The target is an OmpA family protein from Ralstonia, possibly a single domain of it, and the binder is a nanobody. Every structure and effect described here is computed rather than measured.

Target sequence: MVDLSFAPGSAQLTTAERVKLVRLLEMIKEKWCPLEGVGVSSHVDATEAADAPARAALAKKRADEVVSELKAFGVPSHILYAESDKHVARPLPWTGIVEVEAVGGSYQMPCPSPQNEHGFHVPVGH

Starting nanobody: QVQLQESGGGLVQPGGSLRLSCAASGTNARLNYMGWYRQAPGKERELVASINSRGTTIYAESVEGRFTISRDNVKNTLYLQMNSLKPEDTAMYYCRDLVRGSWGQGTQVTVSS

Here is the predicted structure of the unmutated complex.
């Protein structure tokens, strides 16, 4: 799991946060056999936007930006899931964060699941 | 491949309590970032509460202070303790794995006088 921080009101990924994504993706390629899912969860609280529509819009923009980056790095779209909550309770212990979590199997090498062109071992279906 | 099965729904009077359970089973049936959703008739499915792999919880404004999400990583079971239930809490409640995108089949909660 990695936490990506955004400046107040911004949906732009900084270079520092892109480095966190690259590190996560390298760990995934080395350890997951197969990669079963990648979840993106974006939450915006009242400290960043005054009303629920504005909170939802910002949360969605952030989630979409992170999803776009994960796809560009070669995470298959069919195992990539995003959630951007519109009804976040009062101030969170941490704000302006998008959480990224990956899950998969840990077969001993060599992995029976084939790699895609970006190096991820993806499930071959039933 | 993870199967999620909810239980614990039912009919309850306003002000009452229920505890929902979601059992995860199958290959690699470990709990990840998990959530409870609900869908009332004619409405969109909405997030009620979530708990990440570190144990951090988030609640919808409408349920904060009344509902408590928790998890048992030994039993691979997610819980939702629902207290001070109101008629507007009437919905089908679903468990979801937010990393795999998996859904349970749902359990009905009906709050009526």

Residues are numbered sequentially along each chain, not by an antibody scheme.

The nanobody sits against acidic strands of the target. In CDR3, Val99 pairs backbones with target Val38, and Arg100 forms a salt bridge with target Glu36. In CDR1, Tyr33 lies across target Ser41 and Glu99. From CDR2, Asn52, Ser53 and Arg54 engage target Glu99, Glu101 and Asp3 respectively, while framework Tyr37 reaches target Glu83.

## Trial 1: position 100

With Arg100Lys, binding to the target drops sharply, per the model. The CDR3 arginine pairs with target Glu36, packs against target Val103 and hydrogen bonds through its backbone to target Tyr81. The lysine variant cannot be placed reliably. Charge is conserved, so arginine's reach and broad guanidinium group probably matter.

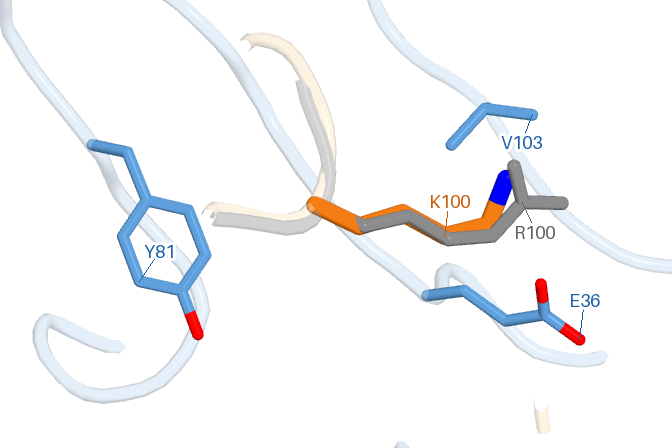
Arg100Lys laid onto the earlier pose, with the old side chain gray, the new one orange, and target Glu36, Tyr81 and Val103 blue. Throughout, dashed lines are the polar contacts of just the one model drawn; the text goes by what most predictions agree on, which may be fewer bonds.

## Trial 2: position 56

Consider Thr56Arg, which is predicted to improve binding. In CDR2, threonine only rests against target Trp94. Arginine keeps that contact and adds salt bridges to target Asp3 and Glu99. These plausibly outweigh the backbone hydrogen bonds lost from binder Tyr33 and Val99. Arg56 is carried forward.

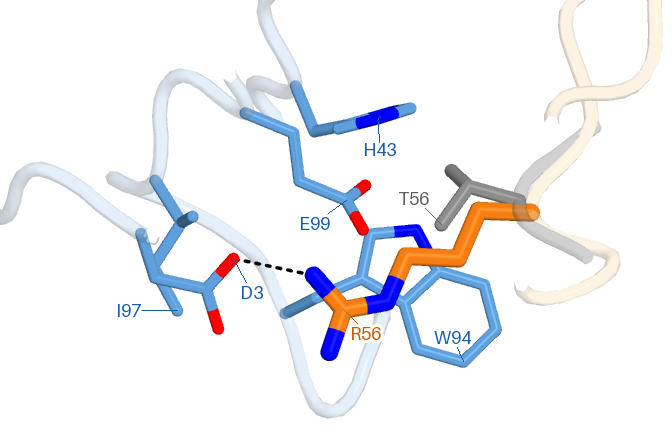
Thr56Arg, with the old binder laid onto the new pose, near target Asp3, Trp94 and Glu99.

## Trial 3: position 53

Ser53Gly, in the binder's CDR2, weakens predicted binding. Serine's hydrogen bond to target Glu101 gives way to one from the glycine backbone, and binder Tyr33 gains one to target Ser41. These contacts do not explain the decline, though glycine may loosen the loop. Ser53 stays.

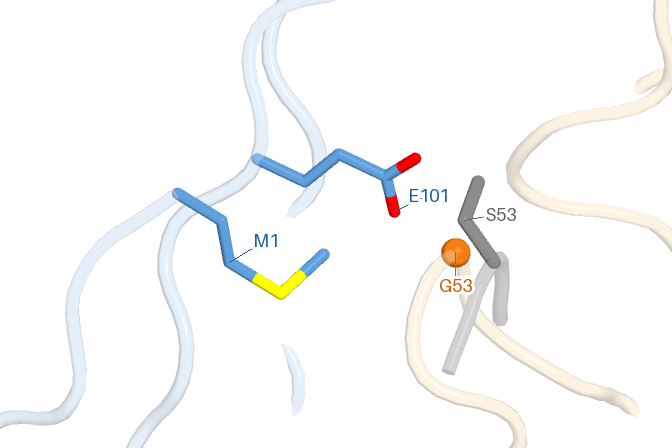
Ser53Gly beside target Met1 and Glu101.

## Trial 4: positions 28, 53 and 59

Following Asn28Phe/Ser53Tyr/Tyr59Ser, predicted affinity falls far below that of the best design so far. Binder Asn28 and Tyr59 only graze target Glu36 and His87 respectively, while Ser53 bonds to target Glu101. No dependable pose emerges for the variant. Tyrosine may crowd position 53, but no single substitution can be blamed.

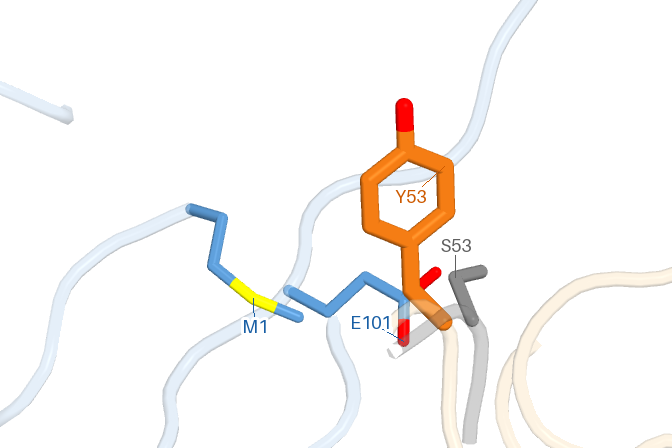
Ser53Tyr beside target Met1 and Glu101.

## Trial 5: position 52

If Asn52Phe were made, binding would be expected to suffer badly. The CDR2 asparagine hydrogen bonds to target Glu99, whereas phenylalanine packs against target Ser41, His43 and Glu99. Covering a carboxylate with a ring while removing its hydrogen-bond partner is a likely cost.

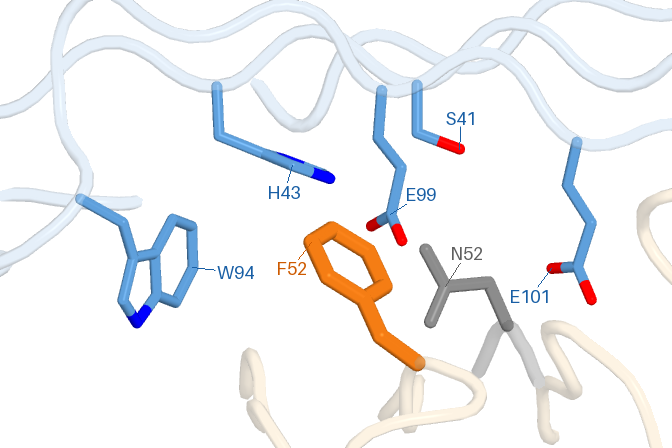
Asn52Phe among target Ser41, His43 and Glu99.

## Trial 6: position 50

Binding is evaluated for Ser50Tyr, which hurts it greatly in the model. This CDR2 serine makes only glancing contact with target Glu83, and the tyrosine variant has no convincing placement. Light contact need not mean there is room for a ring.

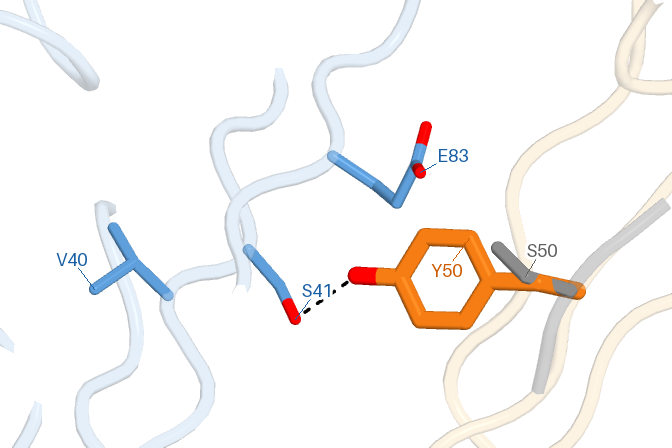
Ser50Tyr near target Val40, Ser41 and Glu83.

## Trial 7: positions 33, 53 and 59

With Tyr33Asn/Ser53Ala/Tyr59Thr, binding rises, per the model. Binder Tyr33 packs on target Gly39 and Ser41; asparagine instead hydrogen bonds to Ser41 and, through its backbone, to target Glu101. Ala53 gives up serine's bond to Glu101, and position 59 stays peripheral, brushing target Val88 instead of His87.

Binder Val99 also recovers its backbone pairing with target Val38. A smaller polar residue at 33 may let the nanobody seat better, though its contribution is not isolated. All three substitutions are carried forward.

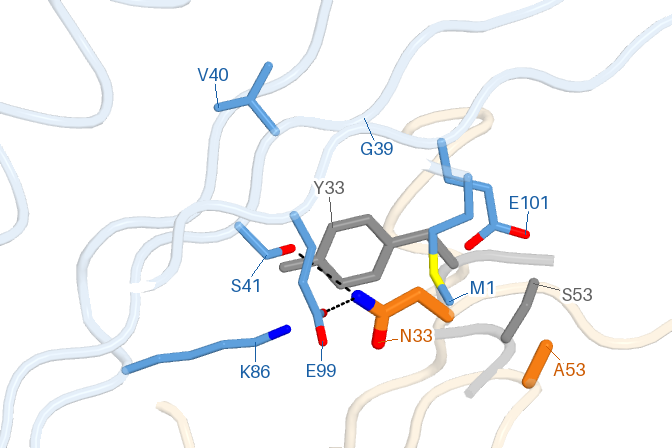
Tyr33Asn and Ser53Ala near target Gly39, Ser41 and Glu101.

## Trial 8: position 101

Consider Gly101Tyr, which is predicted to worsen binding severely. The CDR3 glycine lies just within reach of target Tyr81, and the variant yields no trustworthy pose. A large side chain might clash here or distort the loop that presents binder Val99 and Arg100.

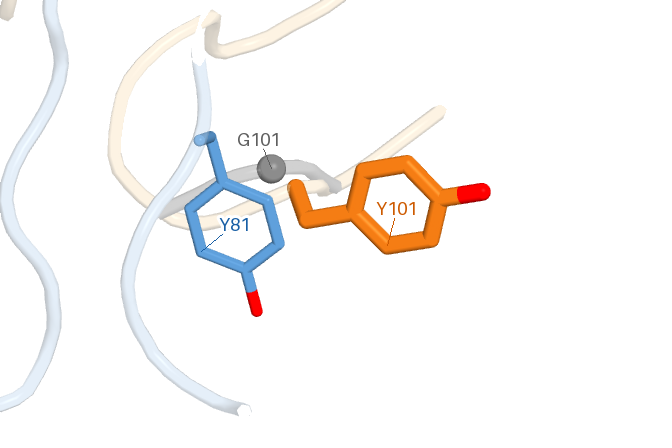
Gly101Tyr beside target Tyr81.

## Trial 9: positions 99 and 100

Val99Ile/Arg100Tyr, in the binder's CDR3, greatly weakens modelled binding. Isoleucine still packs on target Glu101 and Val103 but loses valine's backbone pairing with target Val38. Tyrosine offers target Glu36 a hydrogen bond in place of a salt bridge and drops the bond to target Tyr81. Either substitution could be responsible, and new hydrogen bonds elsewhere apparently do not compensate.

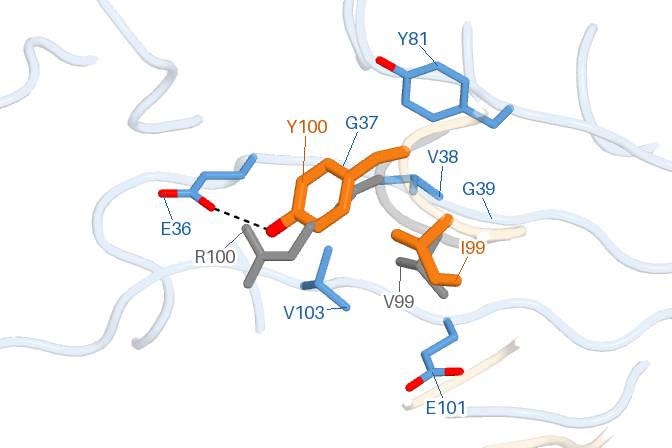
Val99Ile/Arg100Tyr against target Glu36, Val38, Tyr81 and Val103.

## Trial 10: positions 56 and 100

Following Arg56Val/Arg100His, computed affinity decreases steeply relative to the best design so far. Binder Arg56 pairs with target Asp3 and Glu99, and Arg100 with target Glu36. The variant's pose is uncertain, but neither valine nor a mostly neutral histidine is likely to replace those salt bridges.

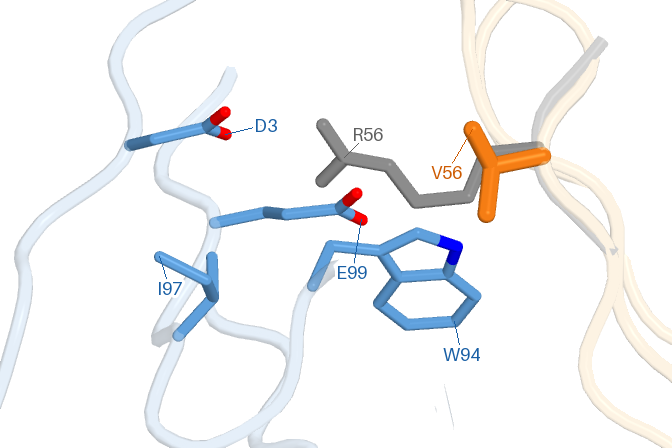
Arg56Val laid onto the earlier pose, near target Asp3, Trp94 and Glu99.

## Trial 11: positions 33 and 96

If Asn33Val/Arg96Lys were made, binding would be expected to deteriorate greatly. Valine lacks the amide with which binder Asn33 bonds to target Ser41. CDR3 Arg96 by now only skims target Tyr81 and Glu83, though it could still support the loop. Without a reliable pose, the cause remains open.

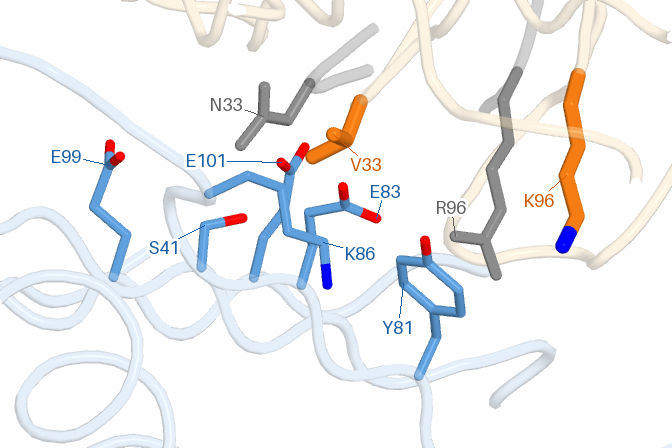
Asn33Val/Arg96Lys near target Ser41, Tyr81, Glu83 and Glu101.

## Trial 12: positions 56, 100 and 101

Binding is evaluated for Arg56Ala/Arg100Tyr/Gly101Met, which hurts it heavily in the model. The binder loses the arginines that pair with target Asp3, Glu99 and Glu36, and adds bulk near target Tyr81. No credible pose results, and each substitution is a plausible contributor.

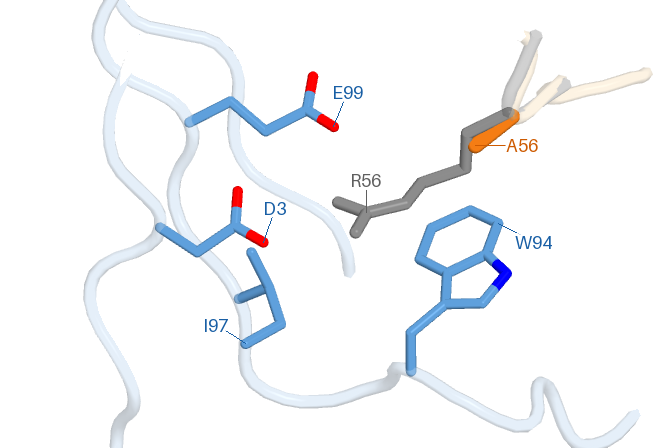
Arg56Ala laid onto the earlier pose, near target Asp3, Trp94 and Glu99.

## Trial 13: positions 59 and 98

With Thr59Trp/Leu98Phe, binding rises, per the model. Both old side chains make only marginal contact. In CDR2, Trp59 now packs on target Arg90, and in CDR3, Phe98 packs on target Glu83 and Lys86. Aromatic faces suit long, positively charged side chains, which may explain the gain, though neither ring is tested alone.

Elsewhere, binder Arg30 settles against target Val103, binder Tyr37 switches from target Glu83 to Asp85, and binder Glu64 loses its salt bridge to target Arg90. Both substitutions are carried forward.

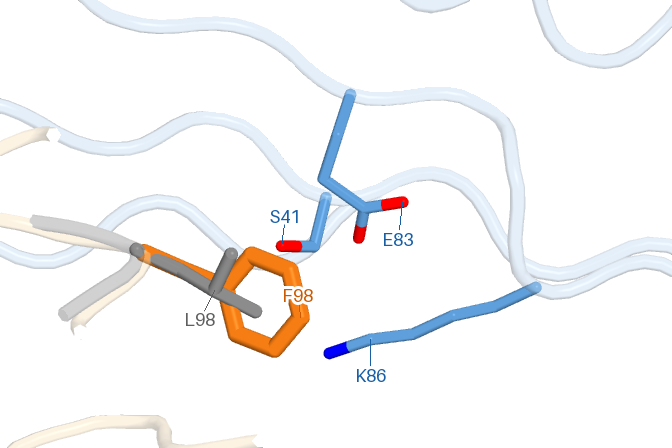
Leu98Phe beside target Ser41, Glu83 and Lys86.

## Trial 14: positions 50, 98 and 100

Consider Ser50Lys/Phe98Trp/Arg100Lys, which is predicted to worsen binding greatly. Where binder Ser50 hardly contacts the target, lysine gains a salt bridge to target Glu83 and a hydrogen bond to target Ser41. However, the pose shifts. Binder Trp98 packs on Ser41 instead of Glu83 and Lys86, Asn33 loses its bond to Ser41, and Lys100 keeps target Glu36 but loses target Tyr81. The new salt bridge seems not to repay the disruption.

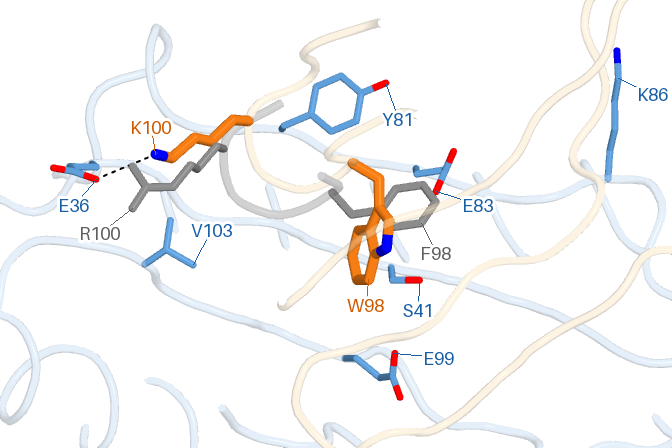
Phe98Trp and Arg100Lys near target Glu36, Ser41, Glu83 and Lys86.

## Trial 15: positions 50 and 100

Ser50Thr/Arg100Lys in the binder sharply weakens predicted binding. Threonine packs on target Lys86, which serine only brushes. Lys100 keeps the backbone bond to target Tyr81 but loses the salt bridge to target Glu36, and binder Arg30 and Asn32 come away from target Val103. Given trial 1, the lysine is the likelier cause.

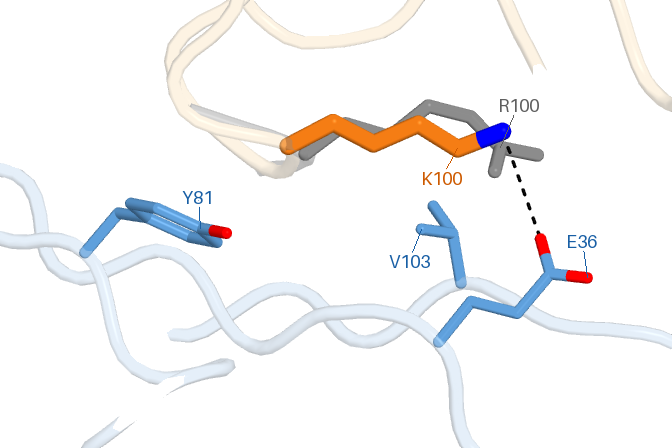
Arg100Lys near target Glu36, Tyr81 and Val103.

## Trial 16: positions 56, 58 and 98

Following Arg56Val/Ile58Gln/Phe98Tyr, predicted affinity decreases relative to the best design so far. Binder Val56 still touches target Trp94 but loses the salt bridges to target Asp3 and Glu99. In CDR2, Gln58 trades isoleucine's packing on Trp94 for a hydrogen bond to target His43. Binder Tyr98 keeps its packing and adds a hydrogen bond to target Lys86. The lost charge is the likeliest cost, consistent with trial 2.

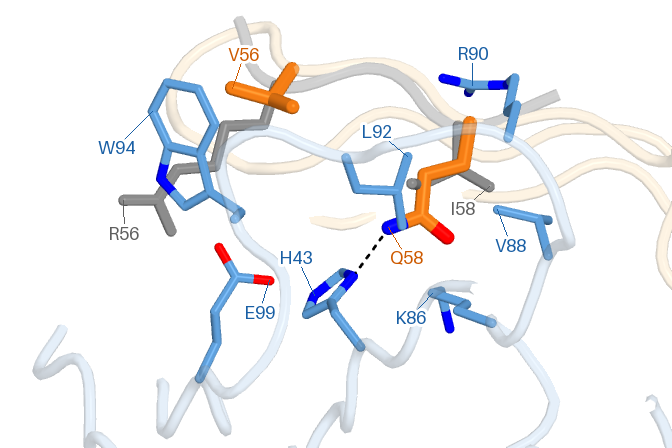
Ile58Gln and Arg56Val near target His43, Lys86, Trp94 and Glu99.

## The resulting design

The best design overall comes from trial 13 and carries Tyr33Asn/Ser53Ala/Thr56Arg/Tyr59Trp/Leu98Phe relative to the start. It is predicted to bind far better than the starting nanobody, with a confidently modelled interface.

Final sequence: QVQLQESGGGLVQPGGSLRLSCAASGTNARLNNMGWYRQAPGKERELVASINARGRTIWAESVEGRFTISRDNVKNTLYLQMNSLKPEDTAMYYCRDFVRGSWGQGTQVTVSS

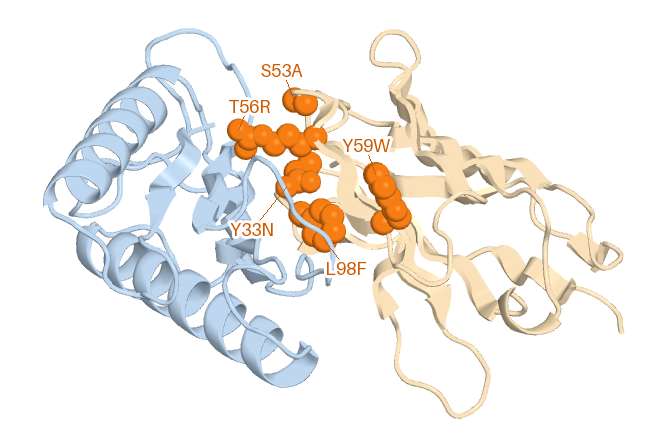
The whole final complex, with the target pale blue, the binder pale orange and side chains that differ from the start as orange spheres.

## What the target wants

The predictions favor arginines facing the target's acidic residues. Binder Arg100 pairs with target Glu36, and every variant replacing it fares far worse, even with lysine. Binder Arg56 bridges target Asp3 and Glu99 and is the only gain isolated to one substitution. Binder Arg54 also pairs with Asp3, though it is never varied.

Around target Ser41 and Glu99, the predictions favor compact hydrogen-bonding side chains, namely the binder's Asn33 and Asn52. Binder Val99 is worth keeping with its backbone pairing to target Val38. Nonpolar packing comes from binder Ile58 against target Leu92 and Trp94, Trp59 against target Arg90, and Phe98 against target Glu83 and Lys86. The support for these choices comes mostly from combined substitutions.

The predictions argue against aromatic rings at binder positions 50, 52 and 101, against glycine at 53, and against adding contacts at the expense of the arginine salt bridges or the CDR3 backbone pairing.